# Fitting a nanobody to a DUF4258 protein

The target is a bacterial DUF4258 domain-containing protein: MGMAEENLLTTAVSIEGGTIRLTAERWRHITERHPELSGLRDEVMQAVADPSRLLDGNAGERLAIREVEPGKVIVVAYQEGEPDGFVATAFLRLF

The starting binder is a nanobody: DVQLVESGGGLVQPGGSLRLSCAASESIDEDDFTAWYRQGPGEQRELVAVIISDDDKFYADSVKGRFTISRDNAKNMVYLLMSNLRPEDTAVYYCNRGFSGPWGQGTQVTVSS

Folding the sequences together gives this model.
Amino acid sequence: MGMAEENLLTTAVSIEGGTIRLTAERWRHITERHPELSGLRDEVMQAVADPSRLLDGNAGERLAIREVEPGKVIVVAYQEGEPDGFVATAFLRLF
Amino acid sequence: DVQLVESGGGLVQPGGSLRLSCAASESIDEDDFTAWYRQGPGEQRELVAVIISDDDKFYADSVKGRFTISRDNAKNMVYLLMSNLRPEDTAVYYCNRGFSGPWGQGTQVTVSS
């Protein structure tokens, strides 16, 4: 449904200078599938803004990876785009 | 725990191709992160490719355009198709569902004339 994407929660500026939006619908989806992220929204957006590692996908897709503390990594898949990009999904990996 | 086993490595000439396989012990589900890493002689392990879904595939700059990650959920397999191989691609290749151990034995790829 396109209406949920209009409920903007926050943005970050990616390392490429693009504005990347996080919508309420995407955040709800992320936290329903990955409940461990529900208190970590700022860290998700920090990973977009200042990743430790960035990988390229197709057609403007990016994978941002940020170690938030030893043994804990946040991974964010996001889309660059015009006028704005968006966060597609995120999850936490421990080691 | 899901066990991951790498295979498909070998000796290949520059410009050649190999397909690596990563066999998983359990079904792969949506949002399952699987990654290929490699470690060359005297080097740190580096992340080269990630698959999250059939539509969400990501590559390091060093391999983009030459390597293709894919998966076959019916067989619980993740693959790395490596094309136009170069001597600097020589490494032990590992698949993993995280960013640190435990690591499998890996599979050796050697690119040499």

The site lies mostly on the target's strands, where hydrophobic Leu55, Leu63, Ile65, Val73, Val75 and Phe91 mix with charged Asp56, Glu61 and Arg93. A loop adds Phe95. Numbering runs sequentially along each chain, without an antibody scheme.

All structures and binding effects here come from computation, not experiment. Each mutant makes one swap in the baseline, the best binder so far.

## CDR2 beside the target's Asp56

The first mutant changes lysine 57 to phenylalanine. The lysine only grazes the target's Asp56, Gly57 and Asn58. Predicted affinity is lower. The ring grazes the same residues, so contacts don't explain the drop, though a positive charge may suit the neighborhood of Asp56.

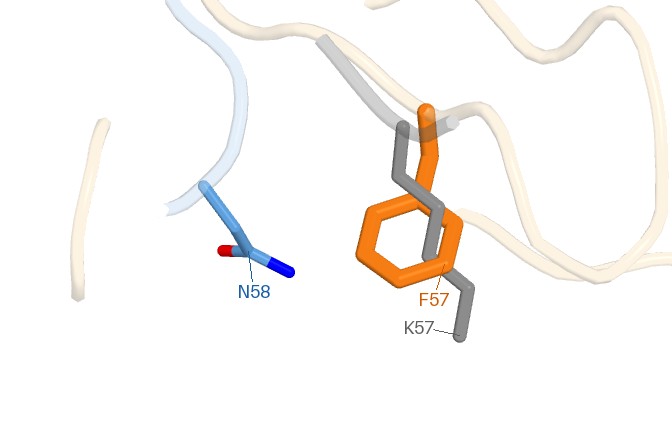
Lysine 57 to phenylalanine near the target's Asn58, with the old side chain gray, the new one orange and target residues blue. These views use one predicted model apiece and draw its polar contacts as dashes; the discussion ignores those that don't recur across predictions.

Next is tyrosine 59 to isoleucine, where the binder's backbone hydrogen-bonds to the backbone of the target's Asp56. This mutant underperforms badly in silico, and no reliable pose emerges. Isoleucine has the same backbone groups, so the tyrosine side chain may help hold them in position.

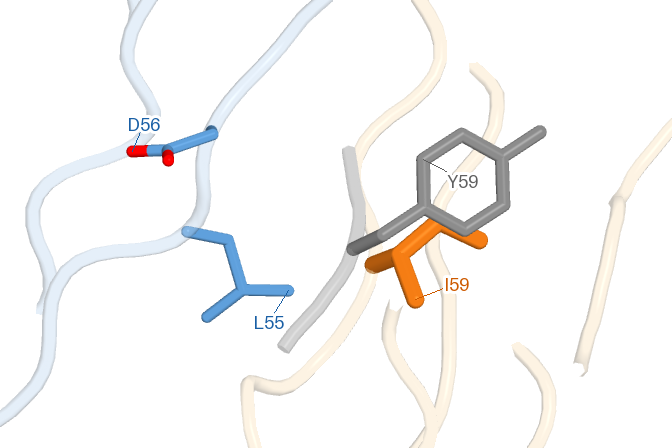
Tyrosine 59 to isoleucine, with the target's Leu55 and Asp56.

## CDR3 and the patch around Val73

The binder's Phe99 rests on the target's Ile65, Val73, Val75 and Arg93. Swapping phenylalanine 99 to leucine leaves predicted affinity about the same. Leucine keeps Ile65 and Val73, which seems enough in this design, and the baseline retains phenylalanine.

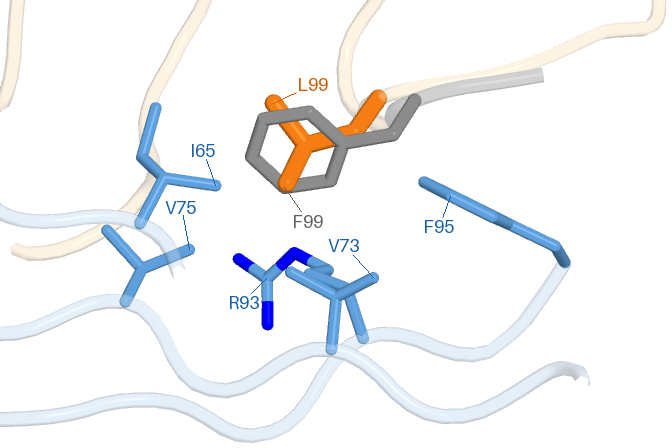
Phenylalanine 99 to leucine, with the target's Ile65, Val73, Val75, Arg93 and Phe95.

Next door, Ser100 lies against the target's Phe95. With serine 100 to lysine, the mutant roughly ties the baseline in silico. Lysine reaches the target's Leu94 as well, but the extra contact may only offset the cost of restraining a flexible chain. Serine stays.

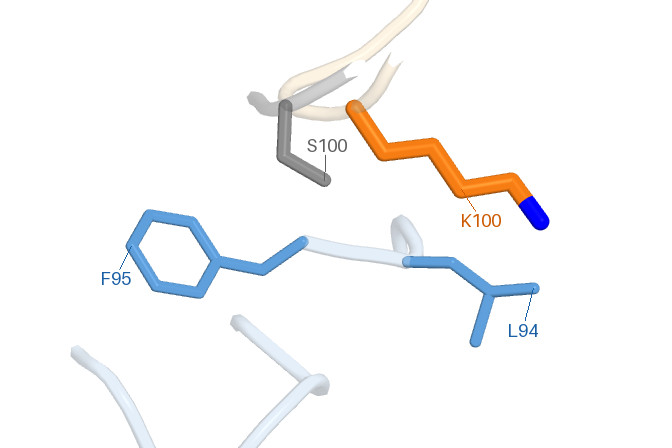
Serine 100 to lysine, with the target's Leu94 and Phe95.

## CDR1 and the surface near Phe91

Aspartate 31 to tryptophan replaces a residue that forms a salt bridge with the target's Arg33. Predicted affinity is much higher, and this becomes the baseline. Yet Trp31 makes no stable contact with the target. Instead, the binder's Asp32 gains a salt bridge to the target's Arg93, and Phe99 now also touches the target's Phe95. The benefit is probably indirect, from the loop or the whole binder settling differently.

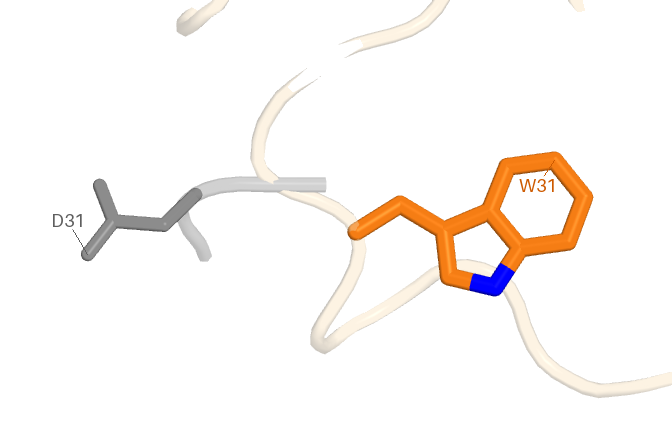
Aspartate 31 to tryptophan, with the old binder laid onto the new pose and no target residue close enough to draw.

The binder's Phe33 sits against the target's Phe91. Changing phenylalanine 33 to tryptophan sends predicted affinity far lower. The larger ring leaves Phe91 for the target's Leu63, Ile65 and Val75, suggesting that it cannot fit where phenylalanine does.

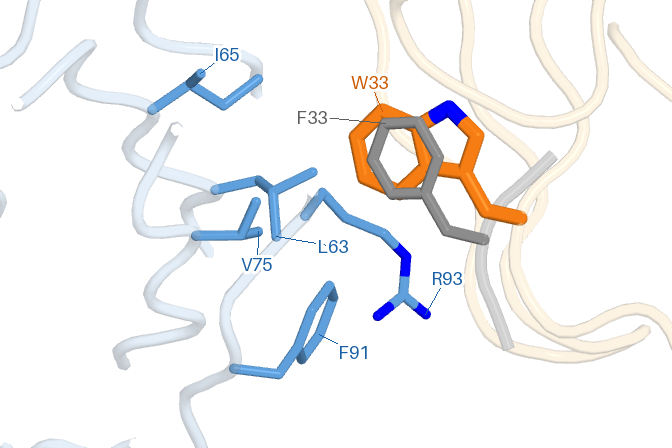
Phenylalanine 33 to tryptophan, with the target's Leu63, Ile65, Val75, Phe91 and Arg93.

Phenylalanine 33 to tyrosine adds a hydroxyl to that same ring beside Phe91. It too underperforms by a wide margin in silico. The Phe91 contact survives, so lost packing is not an evident cause. Both replacements add bulk and a polar group, and this hydrophobic spot may accept neither.

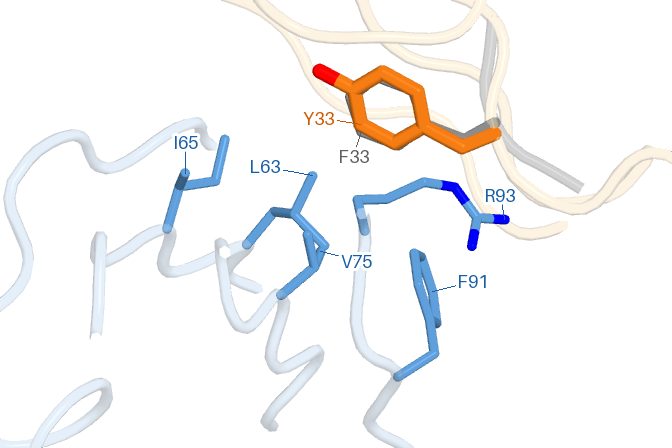
Phenylalanine 33 to tyrosine, with the target's Leu63, Ile65, Val75, Phe91 and Arg93.

## The hydrophobic face under CDR2 and CDR3

Phenylalanine 99 to arginine alters the residue now covering the target's Ile65, Val73, Val75, Arg93 and Phe95. Predicted affinity falls sharply, and the binder has no dependable pose. Burying a positive charge among hydrophobic side chains, next to Arg93, is probably too costly.

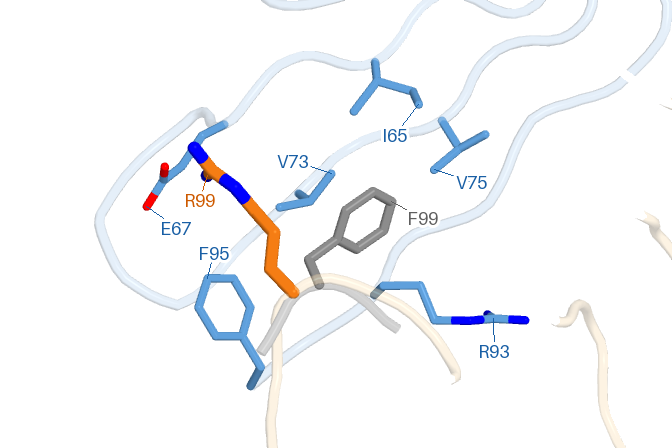
Phenylalanine 99 to arginine, laid onto the earlier pose, with the target's Ile65, Glu67, Val73, Val75, Arg93 and Phe95.

In CDR2, Val50 nestles against the target's Leu55 and Leu63. The valine 50 to histidine mutant heavily underperforms in silico, again without a trustworthy pose. Histidine is bigger and more polar, and the leucine side chains offer it no hydrogen-bond partner, which likely makes it a poor fit.

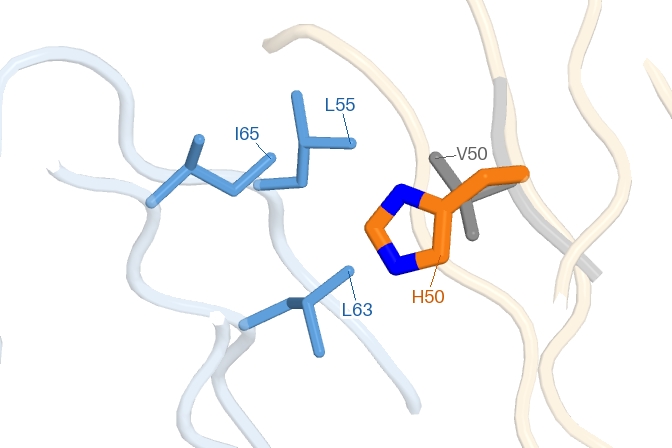
Valine 50 to histidine, laid onto the earlier pose, with the target's Leu55, Leu63 and Ile65.

Phenylalanine 99 to isoleucine puts a branched side chain on the patch around the target's Val73. Predicted affinity comes out lower. Isoleucine holds Ile65, Val73 and Phe95 but misses Val75 and Arg93, while the binder's Phe33 picks up Arg93. The smaller side chain seems to cover this patch less well.

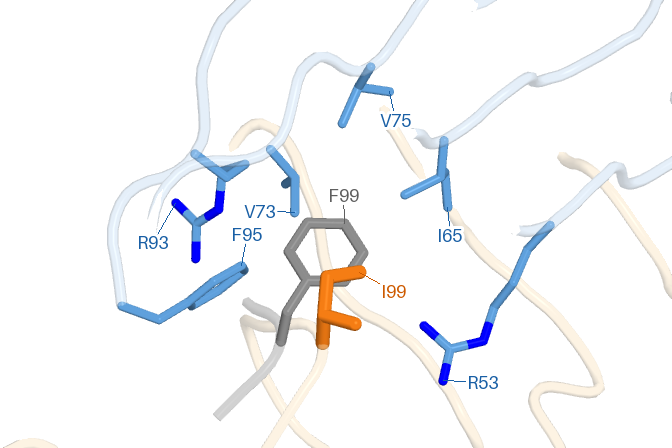
Phenylalanine 99 to isoleucine, with the target's Arg53, Ile65, Val73, Val75, Arg93 and Phe95.

Phenylalanine 99 to leucine is then tested on the same patch with Trp31 present. This time it underperforms in silico. Like isoleucine, it keeps the target's Ile65, Val73 and Phe95 and loses Val75 and Arg93. Those losses were tolerated in the starting design, so the ring's value apparently depends on how the rest of the binder sits.

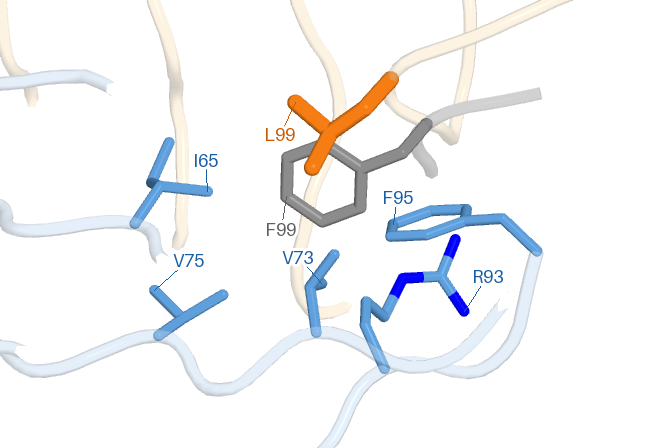
Phenylalanine 99 to leucine in the Trp31 binder, with the target's Ile65, Val73, Val75, Arg93 and Phe95.

The binder's Ile52 leans on the target's Phe91. With isoleucine 52 to threonine, predicted affinity is much lower. Threonine has no lasting target contact, and the binder's Asp32 comes against Phe91 instead. The shorter, polar side chain probably leaves that ring poorly covered.

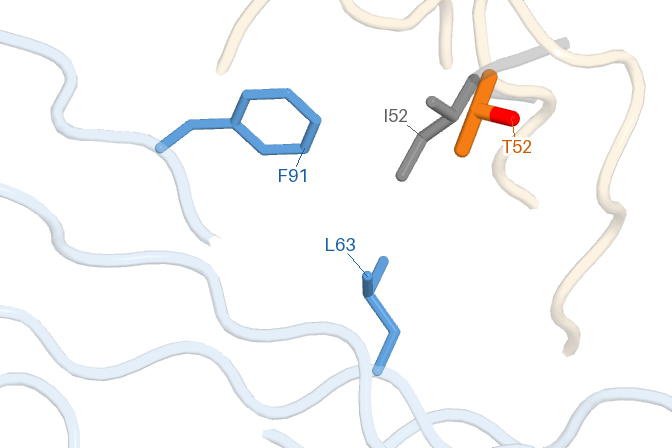
Isoleucine 52 to threonine, with the target's Leu63 and Phe91.

Phenylalanine 99 to methionine trades the ring over the target's Val73 patch for a flexible chain. The mutant underperforms the baseline in silico. Methionine touches the target's Arg53, Ile65, Val73 and Phe95, but not Val75 or Arg93. The binder's Phe33 leaves Phe91 for Ile65, Val75 and Arg93, perhaps filling the vacated space at the expense of its own partner.

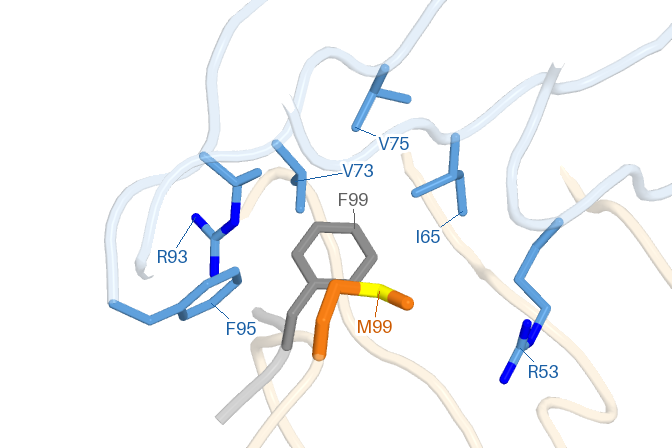
Phenylalanine 99 to methionine, with the target's Arg53, Ile65, Val73, Val75, Arg93 and Phe95.

Serine 100 to glycine removes the side chain that meets the target's Phe95. Predicted affinity is higher, and Gly100 joins Trp31 in the baseline. Glycine only brushes Phe95, while the binder's Phe33 gains the target's Val75. Since lysine's added contact earlier brought no benefit, backbone freedom may matter more here than packing.

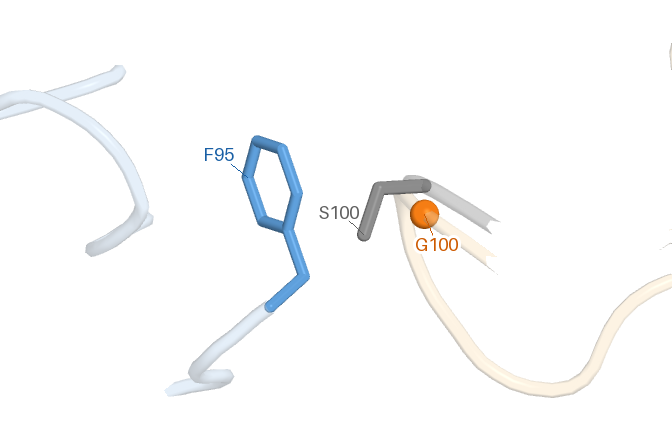
Serine 100 to glycine, with the target's Phe95.

## CDR2 around the target's Glu61

The binder's Phe58 spreads across the target's Leu55, Asp56, Gly57, Glu61, Arg62 and Leu63. Phenylalanine 58 to tyrosine makes little difference to predicted affinity, so phenylalanine stays. The contacts are unchanged, and this partly polar surface seems to accommodate a hydroxyl without rewarding it.

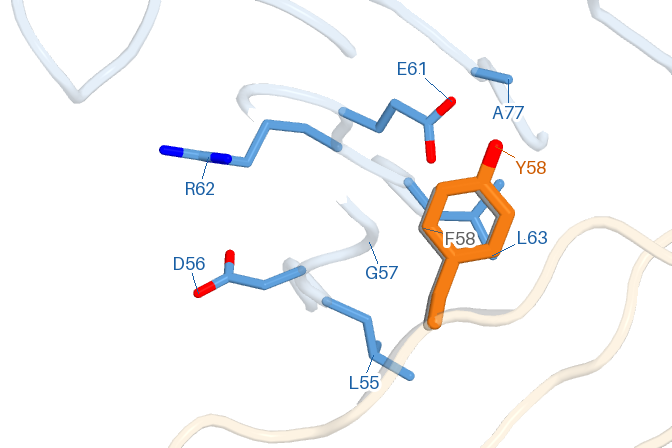
Phenylalanine 58 to tyrosine, with the target's Leu55, Asp56, Gly57, Glu61, Arg62, Leu63 and Ala77.

The binder's own Asp56 lies close to the target's Glu61, both negatively charged. Aspartate 56 to arginine outperforms the baseline in silico and is carried forward. Arginine lies along Glu61 and forms a salt bridge with it, likely turning repulsion into attraction. The binder's Asp32 also gains contact with the target's Phe91, and Phe33 with Arg93.

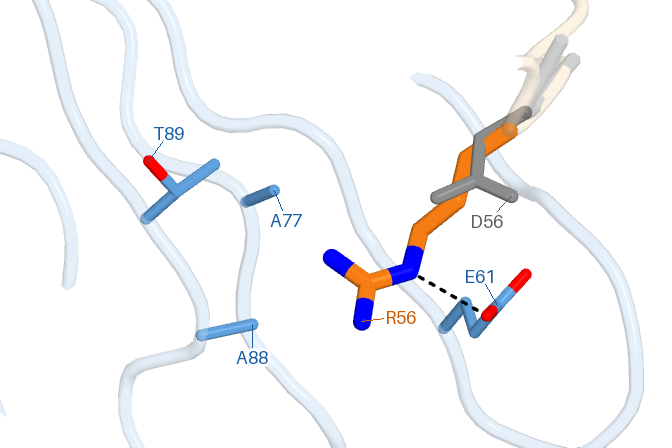
Aspartate 56 to arginine, with the target's Glu61, Ala77, Ala88 and Thr89.

Phenylalanine 58 to aspartate changes the residue spanning the target's Leu55 and Leu63. Predicted affinity is far lower, with no well-defined pose. Aspartate removes the broad ring that tyrosine preserved, and probably places a negative charge too near the target's Asp56 and Glu61.

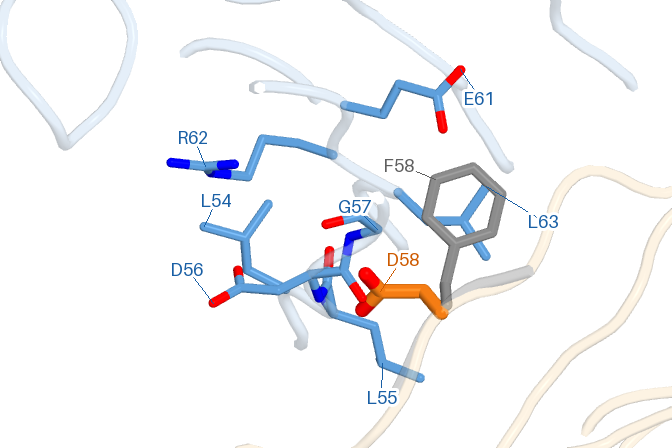
Phenylalanine 58 to aspartate, laid onto the earlier pose, with the target's Leu55, Asp56, Gly57, Glu61, Arg62 and Leu63.

## What this target wants

The best design carries Trp31, Arg56 and Gly100. Its interface is confidently modelled, and its predicted affinity is much higher than the starting nanobody's.

Its sequence is: DVQLVESGGGLVQPGGSLRLSCAASESIDEWDFTAWYRQGPGEQRELVAVIISDDRKFYADSVKGRFTISRDNAKNMVYLLMSNLRPEDTAVYYCNRGFGGPWGQGTQVTVSS

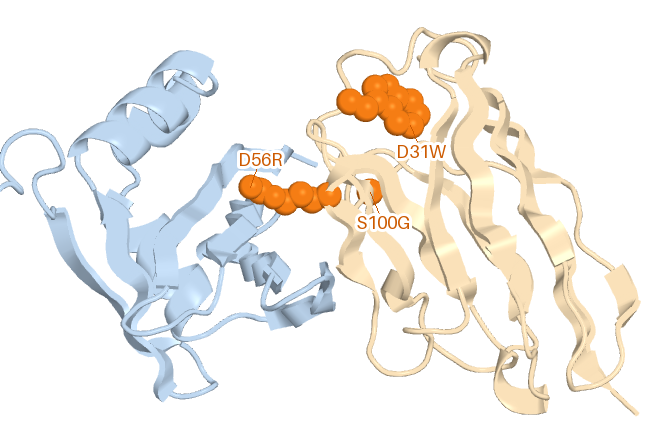
The final complex, with the target pale blue, the binder pale orange and side chains that differ from the start as orange spheres.

The predictions favor a closely fitted hydrophobic center. The binder's Phe33 and Ile52 cover the target's Phe91, Val50 meets Leu55 and Leu63, and Phe99 spans Ile65, Val73 and Val75. Binder position 58 needs an aromatic ring, either phenylalanine or tyrosine. Tyr59, with its backbone bond to the target's Asp56, is worth keeping, as is Lys57.

Around that center, the predictions favor arginine at binder position 56, opposite the target's Glu61, along with tryptophan at 31 and glycine at 100. The latter two seem to work indirectly, so they may not transfer to another binder.

The swaps to avoid, by these predictions, put charge at binder positions 58 or 99, polar side chains at 50 or 52, or a larger ring at 33. Once Trp31 is present, even hydrophobic substitutes for Phe99 fall short.